The target is the chemotaxis protein CheW from a Deltaproteobacteria bacterium: MEREAESPVLKQERDESLVSLEEMLYEGARLYEDKEVREEKRQWIVFRLHREYYGIEISKIKEILKRPKITPLPFGPPWISGVTNFRGNILSVTDLKRVLGLPKEEGVEETKMIVVESGSMETGVLVDEVLDSVEVSIDQMEPLPHLLREEMEGVLEGAWRWGEKWVGLVHIEKLLEKGSEGRDEESSIWSVF

The starting design is a 63-residue minibinder: MPFQLPFPPSIFFYVALFFLETDNDEDEEMRELVIRQARQFLNSDLDDEESRRLKRFLRRFLQ

The two are predicted to dock like this:
């Protein structure tokens, strides 16, 4: 006779399985209006550039390597450090510090390269240190009010609080588009020939 | 099979310029990769305007 007159949630606790509880919470979110309950979680690799922290979504990472030999391109775009051999093919290497408006420290070399891809496009990015992997839900991602360097606009998709640190979340598709932006490349490039 | 560049044709232009026109032998392994990838690009079906211009440039060095 006793209806669960209070709340259906109380009955759900009786199952007592952690997996079962997760299933019930997930199903409950589907039954109520979805205002703020999007539980999409994305995995990120956190890395350091200078004194700042950034993340690249694992689904966009093809490989993480020790810094390889990089052949500089002295007259290429300033955000391209050079090229390297990756799995028998040419891979451009993007100067992510320059893209993000960070200084380069004398006598400090990036120790790792992260190969990122989206669609047919790929590039290697040099990082100072690879730190950890983290899981970030979309509702934990914040706008970028505290990362105000002009260079950051358009290449980050948000920020996330990782302990006492802010992590800038890199938008890989926009990073890969960076090589084409900001110039009339057909006019400029081809006029040399 | 459609060939696709992993980076914009404008980037490949700078790569080809450095390794093919300046006769750079500083990194012969990389130069060989550039030549191989340039030949693959030349043989591709890509025919948008940027690709046609890049193909015209590359033919100067690979004949």
């Amino acid at each position: 006779m006793e209806r669960e007159a209070e709340s259906p949630v109380l009955k759900q606790e009786r199952d007592e399985s952690l997996v079962s509880l997760e299933e019930m919470l997930y199903e409950g979110a589907r039954l109520y209006e979805d205002k703020e309950v999007r539980e999409e979680k994305r995995q990120w690799i956190v890395f350091r550039l200078h004194r700042e922290y950034y993340g690249i979504e694992i689904s966009k990472i093809k490989e993480i390597l020790k810094r390889p030999k990089i052949t500089p391109l002295p007259f290429g775009p300033p955000w391209i450090s050079g090229v390297t051999n990756f799995r028998g093919n040419i891979l451009s290497v993007t100067d992510l510090k320059r893209v993000l408006g960070l200084p380069k420290e004398e006598g400090v070399e990036e120790t790792k390269m992260i190969v990122v891809e989206s669609g047919s496009m790929e590039t290697g990015v040099l990082v100072d240190e690879v730190l950890d992997s983290v899981e970030v839900s979309i509702d934990q991602m914040e706008p970028l009010p505290h990362l105000l360097r002009e260079e950051m606009e358009g290449v980050l998709e948000g920020a996330w609080r990782w302990g006492e640190k802010w992590v800038g979340l890199v938008h890989i598709e926009k990073l890969l588009e960076k090589g084409s932006e900001g110039r009339d490349e057909e006019s400029s490039i081809w006029s040399v020939f | 099979m459609p060939f696709q560049l992993p980076f914009p044709p404008s980037i490949f232009f700078y790569v080809a310029l450095f390794f093919l026109e300046t006769d750079n032998d500083e990194d012969e392994e990389m130069r060989e990769l550039v030549i191989r990838q340039a030949r693959q690009f030349l043989n591709s079906d890509l025919d948008d305007e940027e690709s046609r211009r890049l193909k015209r440039f590359l033919r100067r060095f690979l004949q």

The site on CheW includes a proline-rich loop from Thr71 to Ile80, strand residues such as Val83, Ile90 and Met121, and Ile189, Trp190 and Phe193 near the C-terminus. The binder meets it with an N-terminal loop and three helices. All structures and binding effects here are model predictions, and experiments might show otherwise.

## Position 14

The first candidate puts arginine in place of the binder's Tyr14, which lies in the first helix against CheW's Phe75, Gly76, Pro77 and Ile189. Does it hold on to the target more tightly? Seemingly not; its predicted grip loosens greatly.

No reliable bound arrangement emerges. A flexible, charged chain is probably a poor substitute for a flat ring on this nonpolar patch.

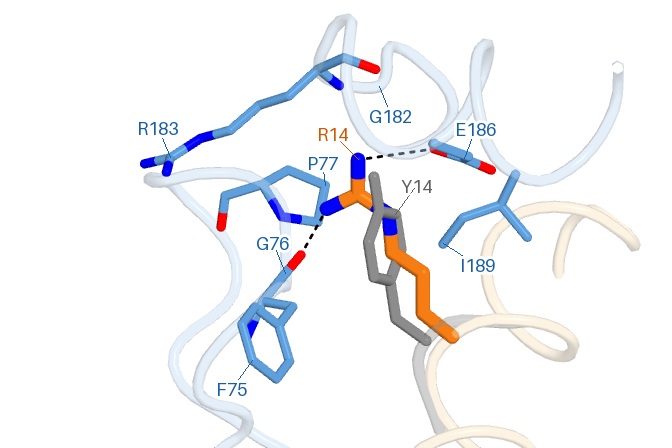
Arginine in place of Tyr14 near CheW's Phe75, Pro77 and Ile189, with the old side chain gray, the new one orange and target residues blue. Dashes in these pictures mark polar contacts in a single prediction; the text follows the consensus of the predictions, so the two can differ.

## Position 15

The binder's Val15, also in the first helix, only grazes CheW's Leu73, Val83 and Ile90. Would leucine in its place be a step backward? No, the prediction is more like standing still.

Leucine settles against those target residues, but the binder's Phe19 loses Val83 and its Gln4 loses a hydrogen bond to CheW's Ser120. Gains and losses may cancel.

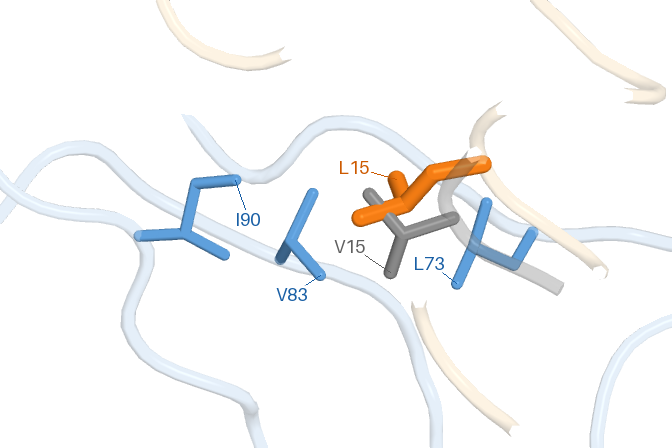
Leucine in place of Val15, beside CheW's Leu73, Val83 and Ile90.

## Position 7

Here tryptophan takes the place of Phe7, a binder loop residue resting on CheW's Ile90. Does this candidate bind more tightly than the current lead, still the starting design? No, it is predicted to bind less tightly.

The larger ring also reaches the target's Val83, Leu91 and Ser92. However, Gln4's hydrogen bond goes, and the binder's Ile11 leaves CheW's Ile80, suggesting that the bulk displaces its neighbours.

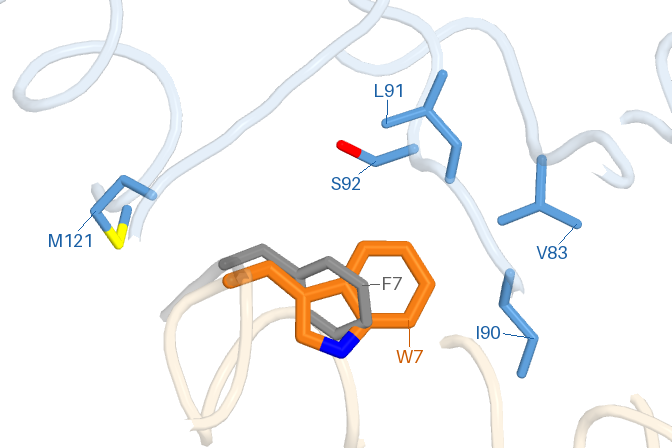
Tryptophan in place of Phe7, with CheW's Val83, Ile90, Leu91 and Ser92.

## Position 12

Phe12, in the binder's first helix, just brushes CheW's Ile90. Might valine in its place be expected to bind more poorly? Yes, poorer binding is expected.

Valine touches Ile90 just as lightly, but the binder's Gln4 and Pro6 lose their hydrogen bonds to the target's Ser120 and Glu122. The ring may help position the binder's N-terminal loop.

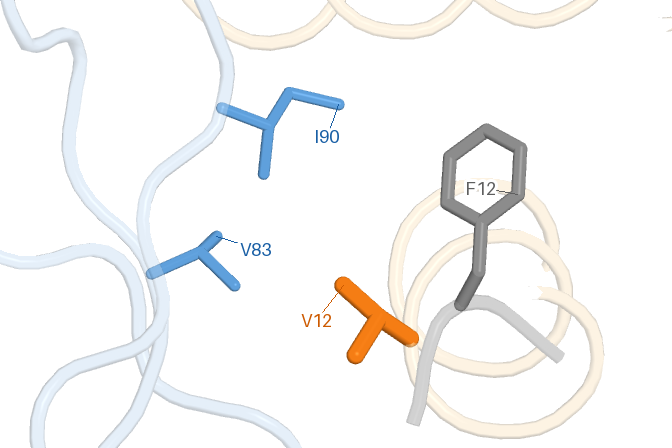
Valine in place of Phe12, near CheW's Val83 and Ile90.

## Position 19

The binder's Phe19, in the first helix, covers CheW's Thr71 and Val83. How would you characterise the impact of aspartate in its place? The bound state is predicted to be severely destabilised.

The candidate has no dependable placement on the target. Aspartate probably both removes packing and puts a charge against a largely nonpolar surface.

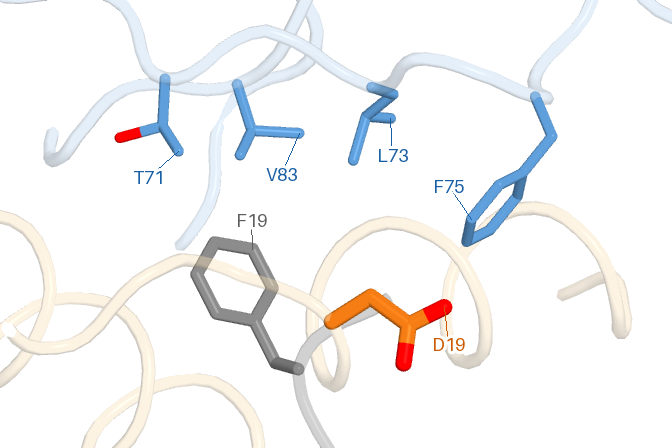
Aspartate in place of Phe19, laid onto the earlier design's pose beside CheW's Thr71 and Val83.

## Position 18

Next door, the binder's Phe18 lies across CheW's Leu73, Pro74 and Phe75. With valine in its place, does the binder hold on more tightly? Seemingly not; its modelled grip stays similar.

Valine keeps only Leu73. The contacts do not explain why this costs so little, though the binder's Tyr14 and Leu17 still cover the target's Phe75.

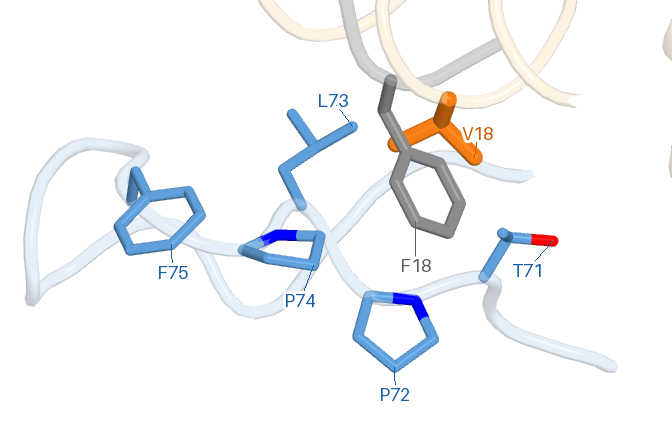
Valine in place of Phe18, along CheW's Leu73, Pro74 and Phe75.

## Position 15 again

Now isoleucine goes in place of the binder's Val15, which sits loosely by CheW's Leu73, Val83 and Ile90. Would this be a step backward? No, it is a predicted step forward, and the candidate becomes the current lead.

Isoleucine presses on Val83 while the binder's Phe19 keeps its contact there. Since leucine brings no gain, shape probably matters: isoleucine adds a carbon while retaining valine's branching near the backbone.

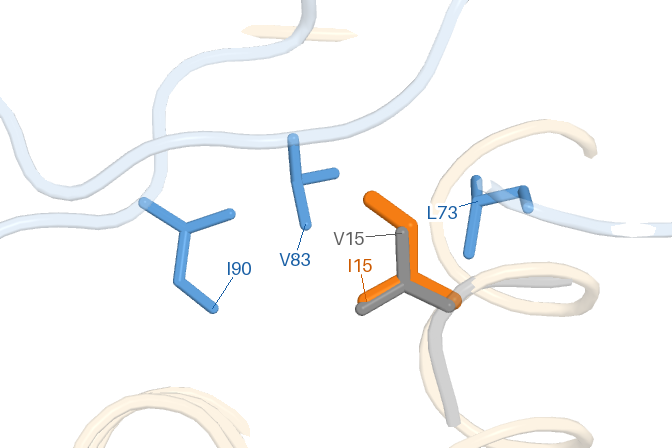
Isoleucine in place of Val15, facing CheW's Leu73, Val83 and Ile90.

## Position 11

In the current lead, Ile11 of the first helix sits against CheW's Pro77 and Gly179. With lysine in its place, does the candidate bind more tightly than the lead? No, far less tightly, by prediction.

Lysine merely skims the target's Ile80, Ser92, Gly179 and Ser180. It probably sacrifices a compact hydrophobic fit without finding a partner for its charge.

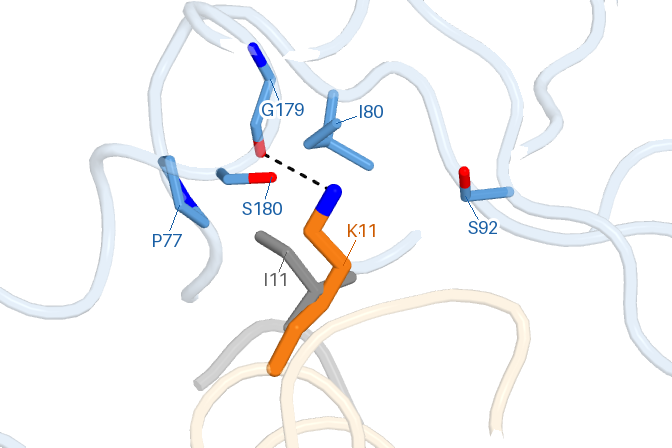
Lysine in place of Ile11, among CheW's Pro77, Ile80, Ser92, Gly179 and Ser180.

## Position 10

Ser10, early in the binder's first helix, makes glancing contact with CheW's Glu186 and Trp190. Might threonine in its place be expected to bind more poorly? No; binding should be similar in the model.

Threonine hydrogen-bonds to the target's Gly179 backbone and meets Ile189 and Trp190. The binder's Leu54 loses Trp190, which may offset the gain.

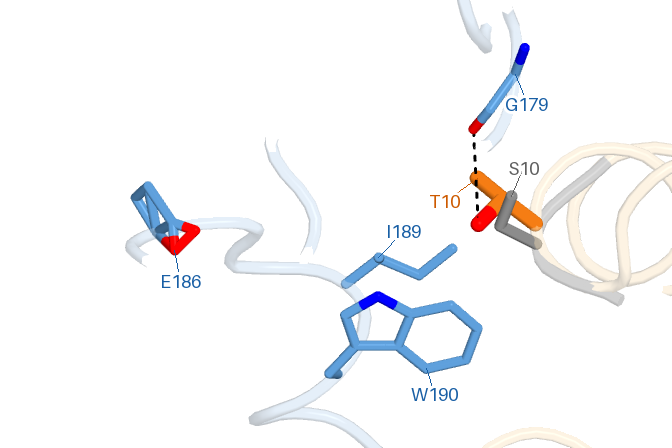
Threonine in place of Ser10, near CheW's Gly179, Ile189 and Trp190.

## Position 19 again

This swap puts leucine in place of the binder's Phe19, over CheW's Thr71 and Val83. What is its impact on the bound state? The computed complex is destabilised.

Leucine hardly reaches either residue, and the binder's Asp27 loses its hydrogen bond to Thr71. Taken with the aspartate result, this suggests that the position needs both nonpolar character and the ring's reach.

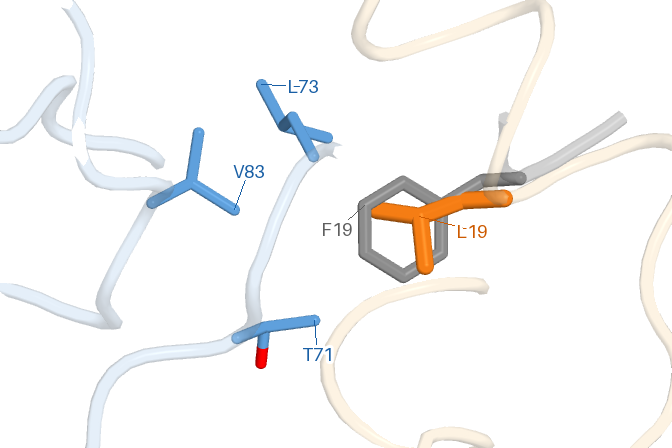
Leucine in place of Phe19, with CheW's Thr71, Leu73 and Val83.

## Position 29

Glu29, in the binder's second helix, hydrogen-bonds to CheW's Asn85. Does tyrosine in its place give a tighter hold? Seemingly not; the predicted grip is much the same.

Tyrosine only brushes the target's Asn85 and Gly88. The lost bond may be worth little, or be balanced by new packing from the binder's first helix.

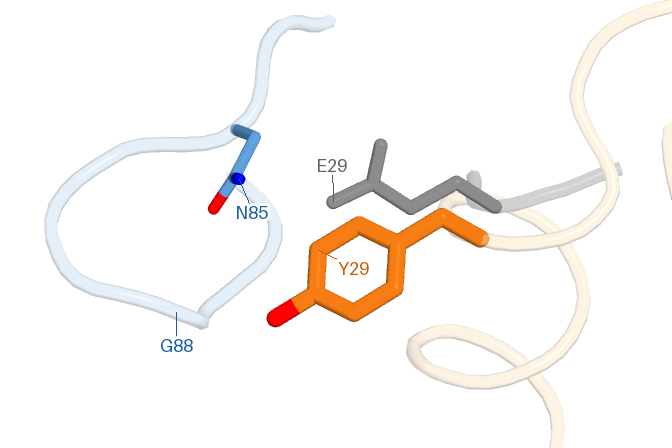
Tyrosine in place of Glu29, beside CheW's Asn85 and Gly88.

## Position 53

Arg53, in the binder's third helix, leans on CheW's Trp190. Would asparagine in its place be a step backward? No, the model has it standing still.

Asparagine also rests on Trp190, so neither length nor positive charge seems essential here.

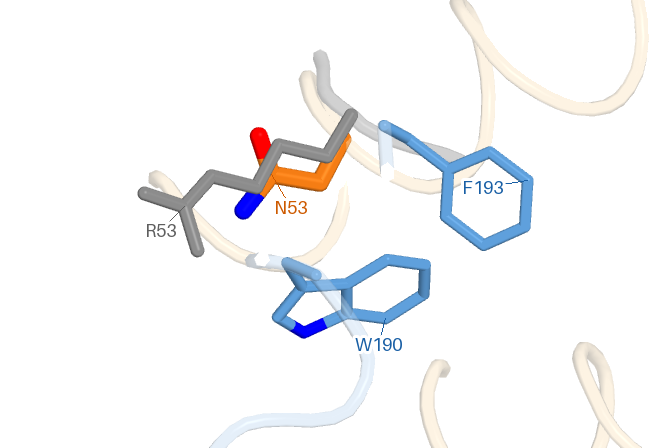
Asparagine in place of Arg53, near CheW's Trp190 and Phe193.

## Positions 25, 37 and 50

This candidate puts threonine in place of Asp25, glutamate in place of Gln37 and aspartate in place of Glu50. The binder's Asp25, in a loop, has no lasting target contact. Gln37, in the second helix, lies on CheW's Ile90, and Glu50, in the third, is near the target's like-charged Glu186. Does the candidate bind more tightly than the current lead? Yes, it is predicted to, and it becomes the lead.

Thr25 stays clear of the target, Glu37 keeps Ile90, and Asp50 meets Trp190. The binder's Met30 also gains Ile90. Reduced charge repulsion may help, but no single swap can be credited.

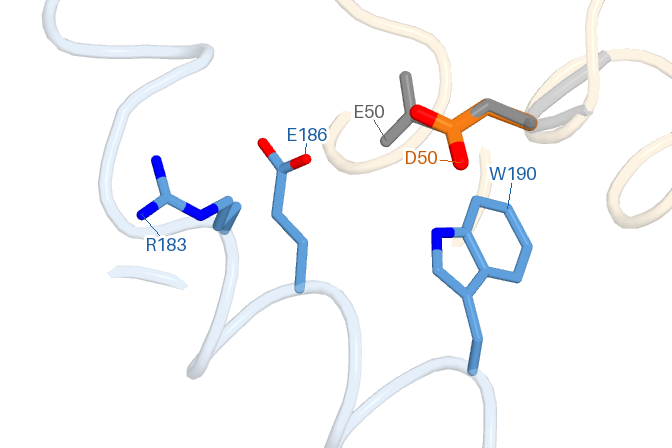
Aspartate in place of Glu50, with CheW's Arg183, Glu186 and Trp190.

## Positions 8, 33 and 54

Here the binder has valine in place of Pro8, glutamine in place of Leu33 and alanine in place of Leu54. Pro8, in the N-terminal loop, touches CheW's Met121, Gly179 and Ser180. Leu33, in the second helix, meets Asn85 and Gly88, while Leu54, in the third, meets Trp190. Might poorer binding be expected? Yes, much poorer binding is predicted.

No convincing complex forms. A looser loop and lost hydrophobic packing are plausible causes, but the swaps' effects cannot be separated.

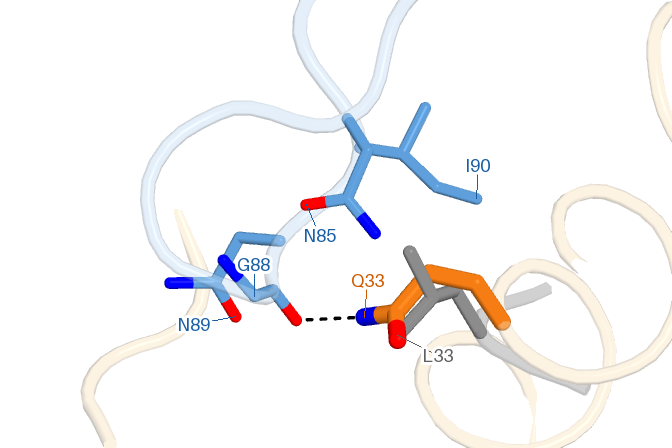
Glutamine in place of Leu33, near CheW's Asn85, Gly88, Asn89 and Ile90.

## Position 37

The current lead's Glu37 rests on CheW's Ile90. How would tyrosine in its place affect the bound state? The modelled complex is stabilised, and this candidate takes over as lead.

Tyrosine keeps that packing and hydrogen-bonds to the target's Asn89 and the backbone of Ile90. A ring with a polar tip probably suits this mixed surface. Elsewhere, the binder's Asp50 gains a salt bridge to CheW's Arg183, while its Asp27 loses one to Lys69.

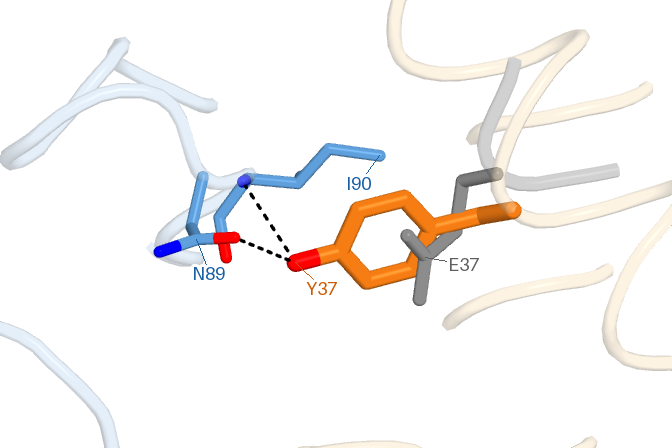
Tyrosine in place of Glu37, beside CheW's Asn89 and Ile90.

## Position 53 again

This swap puts lysine in place of the binder's Arg53, against CheW's Trp190. Does the candidate hold on more tightly? Seemingly not; its computed grip stays similar.

Lysine keeps Trp190, although the binder's Asp50 loses its bridge to the target's Arg183. As with asparagine, the position appears tolerant.

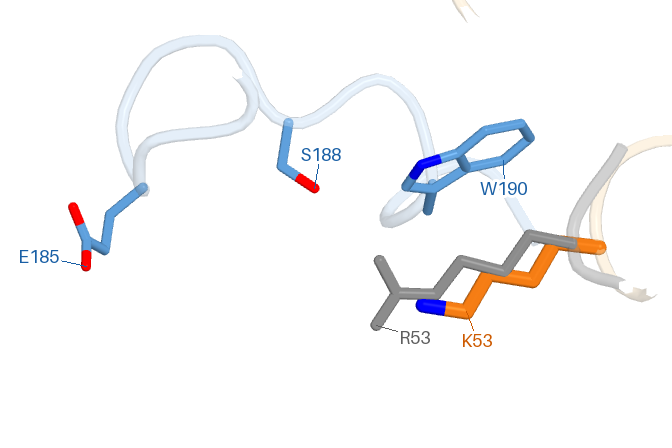
Lysine in place of Arg53, near CheW's Glu185, Ser188 and Trp190.

## What CheW wants from a binder

The best design overall carries Ile15, Thr25, Tyr37 and Asp50, and is predicted to bind far better than the starting design: MPFQLPFPPSIFFYIALFFLETDNTEDEEMRELVIRYARQFLNSDLDDEDSRRLKRFLRRFLQ

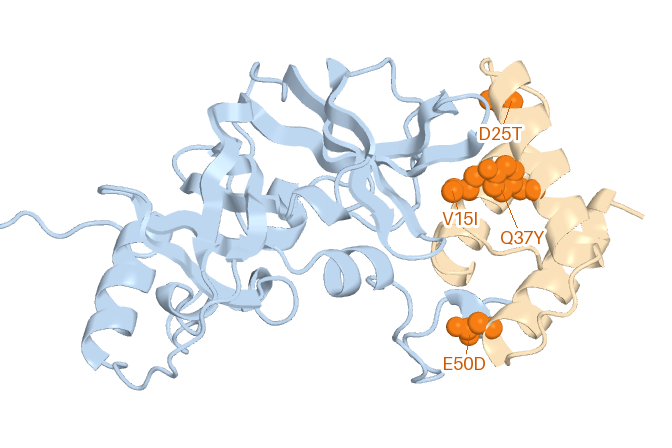
The final complex, with CheW pale blue, the binder pale orange and side chains that differ from the start as orange spheres.

The predictions favor a hydrophobic first helix, with Ile11 near CheW's Pro77 and Ile80, Tyr14 over Phe75 and Pro77, isoleucine at 15 against Val83, and Phe19 across Thr71 and Val83. They also favor keeping the binder's Phe7 and Phe12, and placing tyrosine at 37 to combine packing on the target's Ile90 with hydrogen bonds.

Thr25 and Asp50 are supported only as part of a combined change, and Pro8, Leu33 and Leu54 are best kept until tested singly. Binder positions 10, 18, 29 and 53 tolerate the swaps tried. Above all, the predictions argue against charged side chains at 11, 14 and 19, and they also disfavor shrinking Phe12 or Phe19 and enlarging Phe7.